Reading a nanobody interface on a Microvirus nonstructural protein

A methionine projects from a helix of the target, a Microvirus nonstructural protein, and offers its flexible, greasy side chain to a nanobody. All structures and binding effects here come from computation rather than measurement.

Target sequence: MIFDVYSIRDVKSGYSLPITEMNDAVAMRNFANAVNKEGSIYNTHAKDFSLYRIGNFDSENGILEDDIPQLVCEAYSLLEEKE

Starting nanobody: QVQLQESGGGLVMTGGSLRLSCAVSGRTDEILALAWFRQAPGKEREFVSGMLTFIPRTYSADSVKDRFTISRDKTKNTVYLQMNSLKPEDTAVYYCAARVTPSPDLKGYFADMDYWGQGTQVTVSS

Here is the predicted structure of the unmutated complex.
Amino acid sequence: MIFDVYSIRDVKSGYSLPITEMNDAVAMRNFANAVNKEGSIYNTHAKDFSLYRIGNFDSENGILEDDIPQLVCEAYSLLEEKE
Amino acid sequence: QVQLQESGGGLVMTGGSLRLSCAVSGRTDEILALAWFRQAPGKEREFVSGMLTFIPRTYSADSVKDRFTISRDKTKNTVYLQMNSLKPEDTAVYYCAARVTPSPDLKGYFADMDYWGQGTQVTVSS
Repeated sequence: MIFDVYSIRDVKSGYSLPITEMNDAVAMRNFANAVNKEGSIYNTHAKDFSLYRIGNFDSENGILEDDIPQLVCEAYSLLEEKE
Repeated sequence: QVQLQESGGGLVMTGGSLRLSCAVSGRTDEILALAWFRQAPGKEREFVSGMLTFIPRTYSADSVKDRFTISRDKTKNTVYLQMNSLKPEDTAVYYCAARVTPSPDLKGYFADMDYWGQGTQVTVSS
């Protein structure tokens, strides 16, 4: 099974430890959930964080392949509007 | 690897209502955006209404804002366009579209769609 590999980039500290997800839709939903969790750093400092796709992982053969980091979304654009 | 089929088009009087349906099949778990576009004869295809799948956010063109509503029934893999207060200028072929490629700008999700349906004709008469 092939998973996509992601990293959250902080403009101040660099890229997070890598995270595997099934595809971009799952990764974005999970990131959006983290961004909209009150008190999280992704919520309070959303302008500092972005989600990147950086490669894939073959879980059957144990092969990790890198790619040029591809911007998936900006944290601030995923913020839910409040009334 | 995503297939889209529109239905529900037809002839309707000015001021009437119509609901379009779009059956979505294939690799639907990868879809990031779903949208309706329309094209009148001799004109460019234009965005009507769209939705993102990873956050609860929808967008509509100013010309149909407050009259048209996009929605989705995920259990039936169907996207709807509810069209109210129809006008003759709404006459067009309506297309369902899907996007599986990320965009860094949320509005960019509707600039280049990856998959298109065949279209359904909507005609609004006086």

Numbering is sequential along each chain, with no antibody scheme. The methionine is target M28, and the binder's L32 (CDR1) and F54 (CDR2) both rest against it. CDR2 also reaches the target's S77 to L79 stretch, while CDR3 lies against L71 and V72 on a target strand. Each mutant is built on the running best, initially the starting nanobody, and compared with it.

Does predicted binding rise or fall after D29S and I31R in CDR1? It falls sharply. Binder D29 hydrogen-bonds to target N23, and binder I31 grazes target A25. Serine shortens the first side chain and arginine puts a long, charged one at the second. The mutant has no reliable placement on the target, so neither change can be singled out.

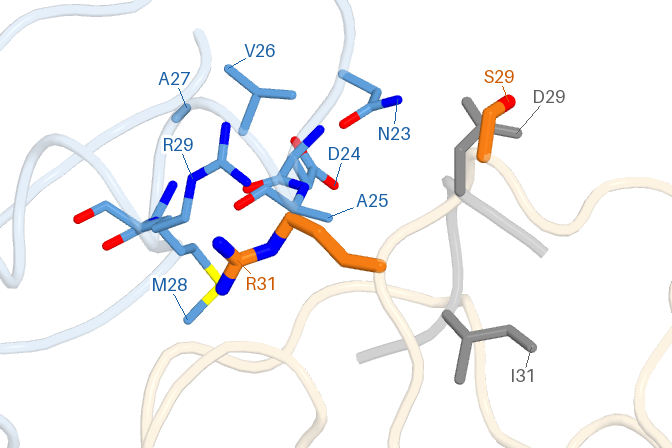
D29S and I31R are overlaid on the earlier pose near target N23 and A25, with old side chains gray, new ones orange and target residues blue. These views use one predicted model apiece and draw its polar contacts as dashes; the text follows the consensus of the predictions, so the two can differ.

If you tried F54Y and I55L in CDR2, what would you expect? A steep decline in predicted binding. Binder F54 packs against target M28, R29 and L78, and binder I55 against L78. No credible complex emerges with the replacements. An added hydroxyl or a shifted branch may be enough to disturb this largely nonpolar fit.

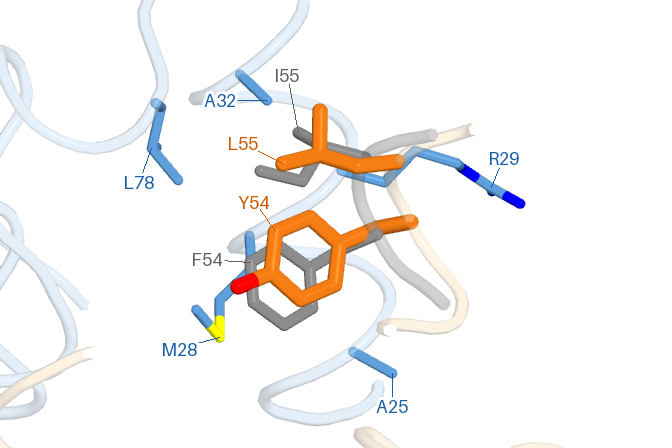
F54Y and I55L are overlaid on the earlier pose beside target M28, R29 and L78.

Is modelled binding increased, decreased or unchanged by D29V and R57G? Greatly decreased. Binder R57, in CDR2, hydrogen-bonds to the backbone of target S77 and L79. Glycine has no side chain to do that, and valine cannot supply D29's side-chain bond to target N23. The mutant's position on the target becomes uncertain.

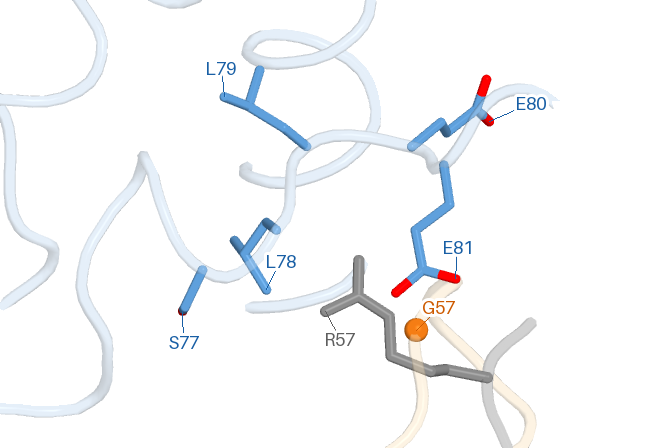
R57G is shown beside target S77, L78 and L79.

Does the mutant with F54M and Y109R enhance predicted binding? No, it reduces it severely, leaving no dependable pose. Methionine trades the rigid ring beside target M28 for a flexible chain. In CDR3, arginine brings a charge where binder Y109 brushes the nonpolar target residues M28 and V72. Either could be responsible.

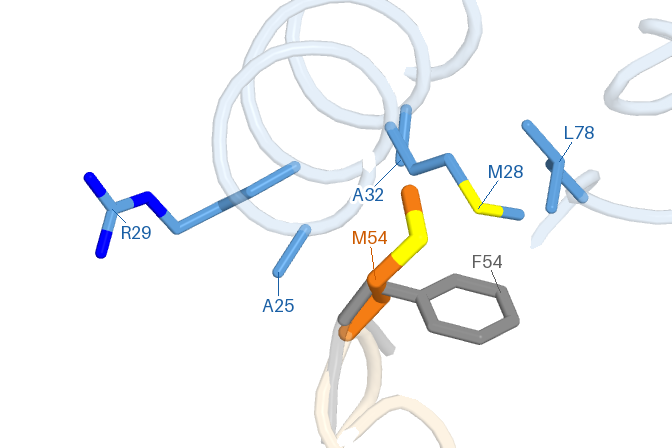
F54M is overlaid on the earlier pose near target M28, R29 and L78.

Would I31L and Y109H hurt how the binder sticks? No, they are predicted to help. Binder L31 grazes target A25 just as isoleucine did, while the smaller H109 still brushes target M28 but no longer reaches V72. These faint contacts do not explain the gain. Both mutations are carried forward as the running best.

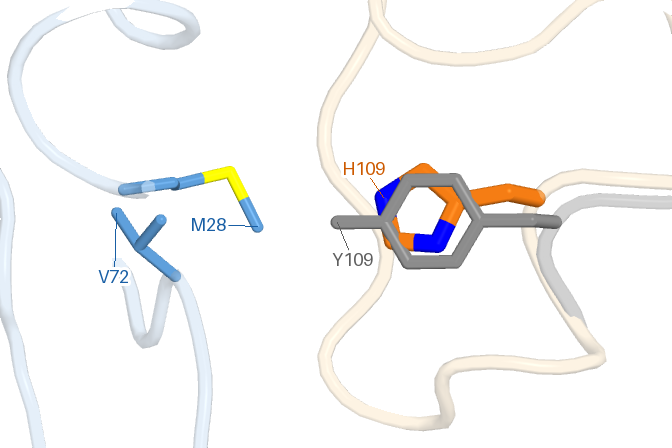
Y109H is shown with target M28 and V72.

Which way does computed binding move after L32N and R57E? Far down, with no trustworthy pose. Binder L32 packs on target A25 and M28, a poor setting for a polar amide. Glutamate at binder position 57 reverses the charge and cannot donate the hydrogen bonds that arginine offers the target backbone.

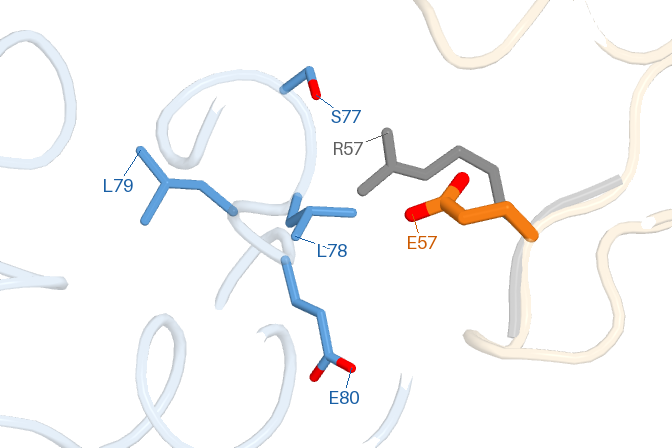
R57E is overlaid on the earlier pose beside target S77 to E80.

What would you anticipate from L32V and R57W? A large predicted decline. Valine keeps binder position 32 nonpolar but has less reach toward target A25 and M28. Tryptophan replaces arginine's flexible, donor-rich side chain with a stiff ring at the target backbone. Without a convincing complex, these explanations remain inferences.

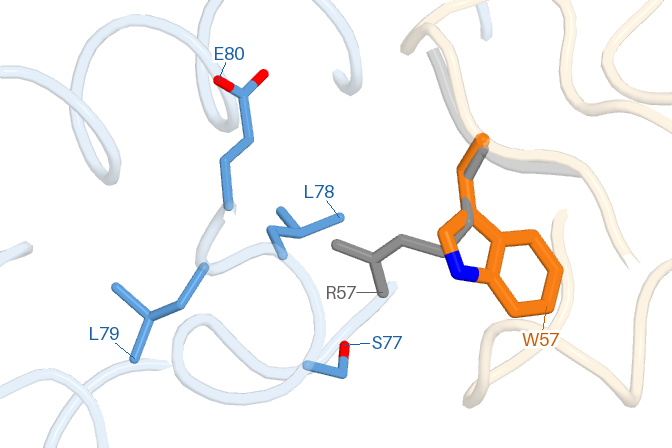
R57W is overlaid on the earlier pose beside target S77 to E80.

How would you classify the effect of D29T and R57W on predicted binding? Strongly decreased, and the pose is again unresolved. In the running best, binder D29 bonds to target N23 through both backbone and side chain, and threonine changes that side chain's shape and charge. R57W has now fared badly with different partners, which casts suspicion on it without isolating it.

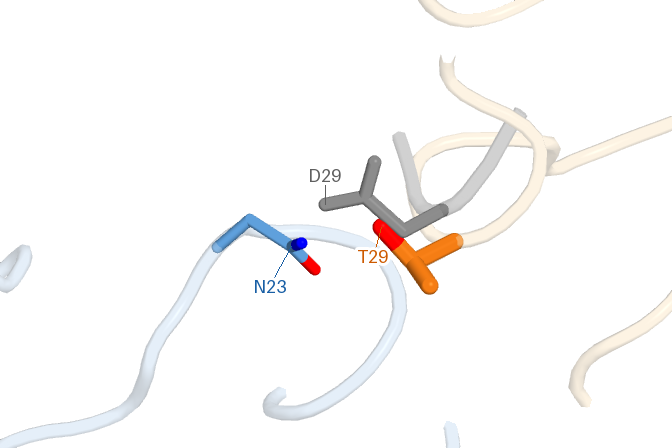
D29T is shown next to target N23.

Do D29V and P104A strengthen modelled binding? No, they weaken it, though a pose survives. Binder V29 loses the hydrogen bonds to target N23 and only skims N23 and A25. In CDR3, A104 still packs on target L71 but lacks proline's stiffening ring. Since D29V can coexist with a defined pose, it probably does not alone explain the earlier collapse alongside R57G.

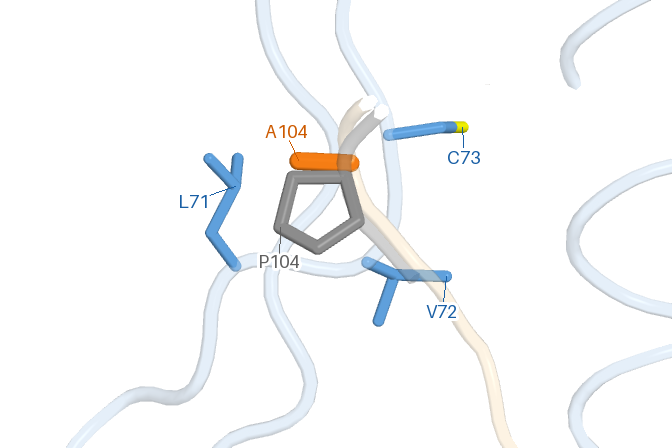
P104A is shown against target L71, V72 and C73.

Would H109L and A111I in CDR3 harm binding? No, they are predicted to help a great deal. Neither new side chain touches the target steadily, and the light contact of binder H109 with target M28 disappears. The changes show up elsewhere: binder P104 gains a backbone-to-backbone hydrogen bond with target E74, the backbone of binder L106 bonds to target S77, and binder R57 now bonds to the backbone of target S77 and L78.

Meanwhile, binder D29 loses its side-chain bond to target N23, F54 leaves target L78, and P102 leaves target D24. The new nonpolar residues may reshape CDR3 so that it seats better, though their separate roles are unknown. Both join the running best.

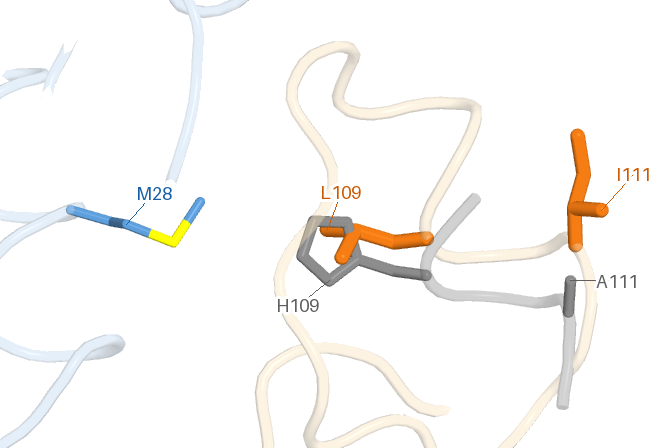
H109L and A111I are shown with target M28.

Does predicted binding go up or down after F54L and R57K? Down, by a wide margin. Binder F54 now packs on target A25, M28 and R29, and leucine offers less surface there. Lysine keeps R57's charge but lacks its broad, flat group of hydrogen-bond donors. Conservative as both mutations look, the model cannot place this mutant with confidence.

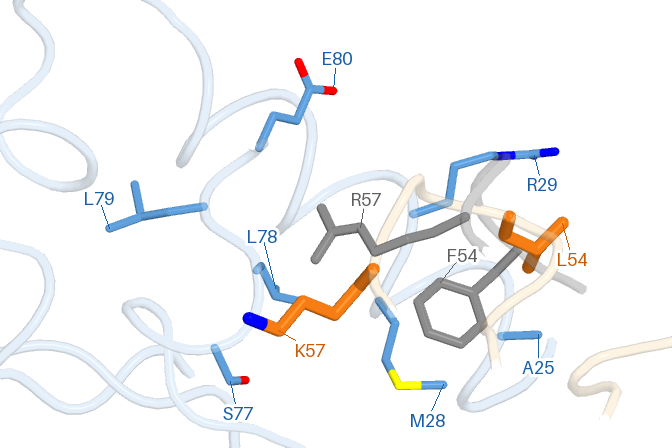
F54L and R57K are shown with target M28, R29, S77 and L78.

If you introduced L52T and D105L, what outcome would you expect? Essentially no change in predicted binding. Binder position 52, in CDR2, has no stable target contact with either residue. In CDR3, D105 only brushes target S77, whereas L105 packs on target E74 and Y76. The added packing brings no net gain to this pair, and neither mutation is kept.

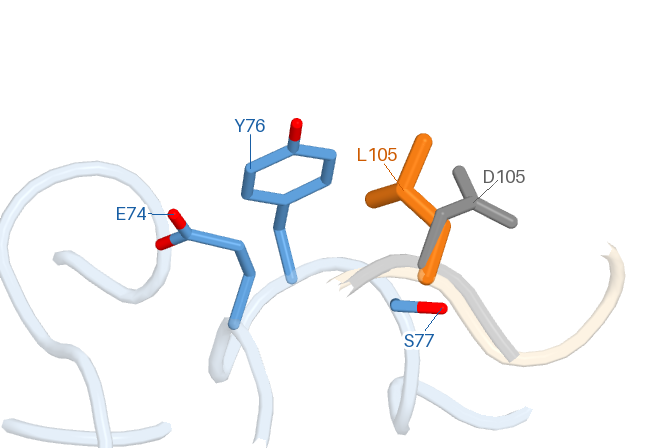
D105L is shown near target E74, Y76 and S77.

Do F54Y and L106F leave computed binding higher, lower or level? Much lower, with no reliable complex. Binder L106 packs on target S77 and L78 and bonds to S77 through its backbone, an arrangement that a bulkier ring might dislodge. F54Y again adds a hydroxyl near target M28, and again shares the blame with another mutation.

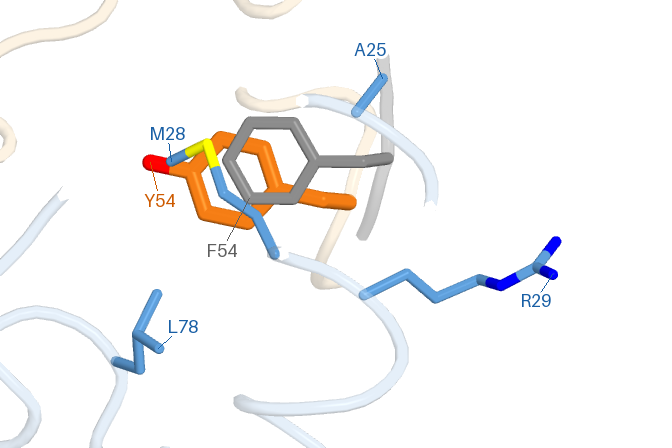
F54Y is shown among target A25, M28, R29 and L78.

Is predicted binding enhanced by L32T and I55Q? No, it is heavily reduced. Binder L32 now packs on target D24, A25 and M28, while binder I55 lightly meets target R29, A32 and L78. Both replacements add polarity, and no clear pose remains. Threonine, like asparagine and valine before it, may cover the target helix less well than leucine.

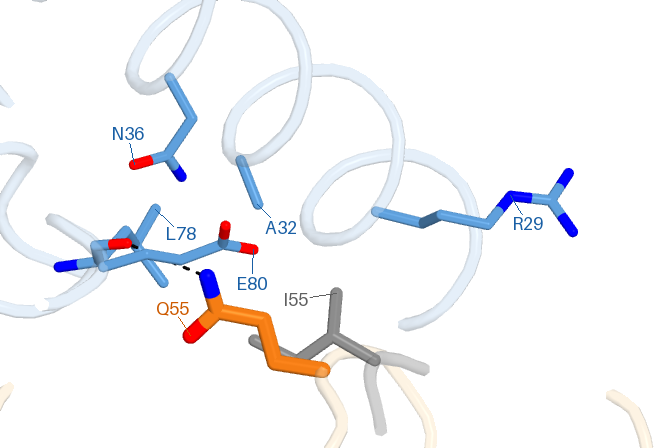
I55Q is shown near target R29, A32 and L78.

Would R57Y and P102R weaken the binder's hold? Yes, they are predicted to hurt badly, leaving its placement in doubt. Tyrosine is unlikely to reproduce R57's bonds to the backbone of target S77 and L78. In CDR3, binder P102 packs on target V72, and arginine puts a flexible, charged chain against that nonpolar spot.

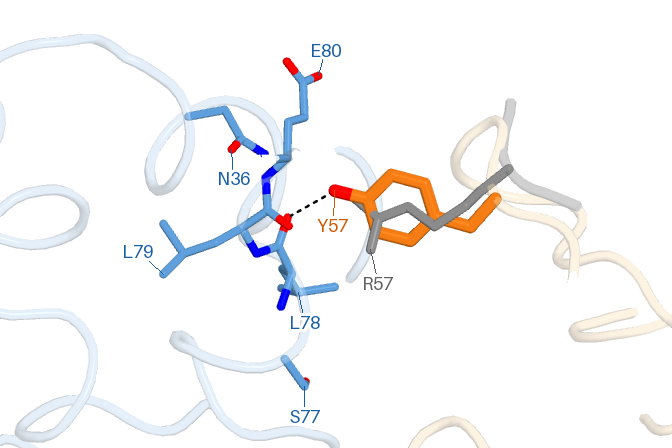
R57Y is shown beside target S77 to E80.

What happens to modelled binding after F54I and P104I? It drops steeply. Binder I54 keeps target M28 and R29 but loses A25. Binder I104 still packs on target L71, yet its backbone bond with target E74 is gone, as is binder R57's bond to target L78. New packing by binder I55 on target L78 and binder P56 on target E80 does not compensate, which suggests that how the loops sit matters more than extra contact.

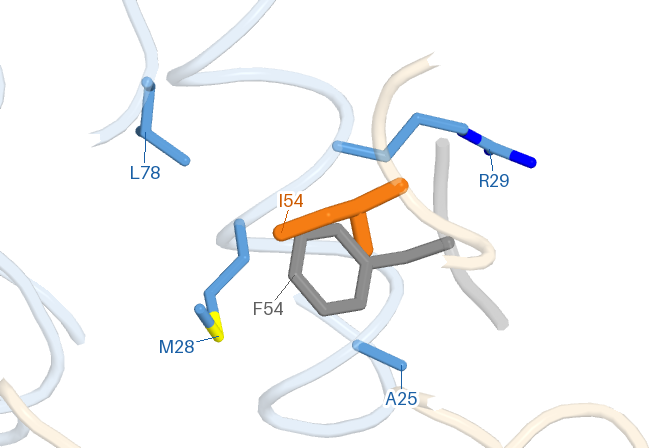
F54I is shown with target A25, M28, R29 and L78.

If you made S103D and P104L in CDR3, what would you anticipate? A large decline in predicted binding. Binder S103 skims target V72 and C73, whereas D103 skims only V72. L104 retains target L71 but loses the backbone bond with target E74. Farther away, binder L32 slips off target D24 and M28, R57 loses its bond to target L78, and framework K74 comes near the like-charged target R29. Every replacement tried for P104 keeps the L71 contact in a weaker mutant, so proline may matter chiefly for loop shape.

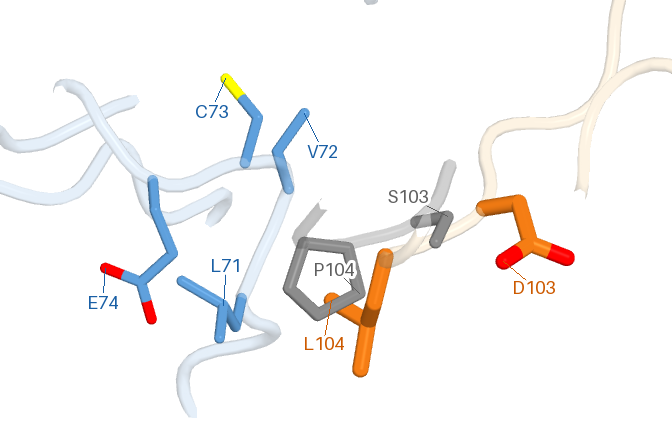
S103D and P104L are shown along target L71 to E74.

The best design overall carries I31L, Y109L (by way of histidine) and A111I. It is predicted to bind far better than the starting nanobody, with a confidently modelled interface.

Final nanobody: QVQLQESGGGLVMTGGSLRLSCAVSGRTDELLALAWFRQAPGKEREFVSGMLTFIPRTYSADSVKDRFTISRDKTKNTVYLQMNSLKPEDTAVYYCAARVTPSPDLKGLFIDMDYWGQGTQVTVSS

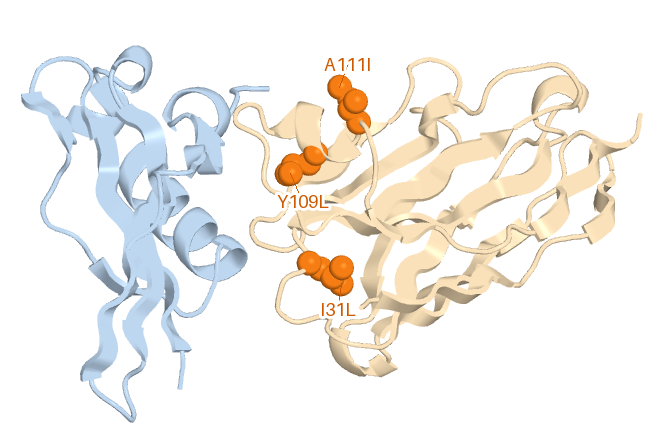
The final complex shows the target in pale blue and the binder in pale orange, with side chains that differ from the start as orange spheres.

For this target, the predictions favor nonpolar cover over the helix around A25 and M28, supplied by leucine at binder position 32 and phenylalanine at 54. They favor arginine at binder 57 for the backbone of target S77 and L78, and leucine at binder 106 packed against the same residues. Along the target strand they favor prolines at binder 102 and 104, meeting V72 and L71, with a backbone bond to E74. Binder D29 adds a backbone bond to target N23.

The predictions disfavor smaller or more polar residues at binder 32, even close substitutes at 54 and 57, and loss of the CDR3 prolines, although every mutation came paired with another. The largest modelled gain comes with leucine at binder 109 and isoleucine at 111, away from steady contact, so the predictions favor preserving the contacting side chains and tuning the residues that may support their loops.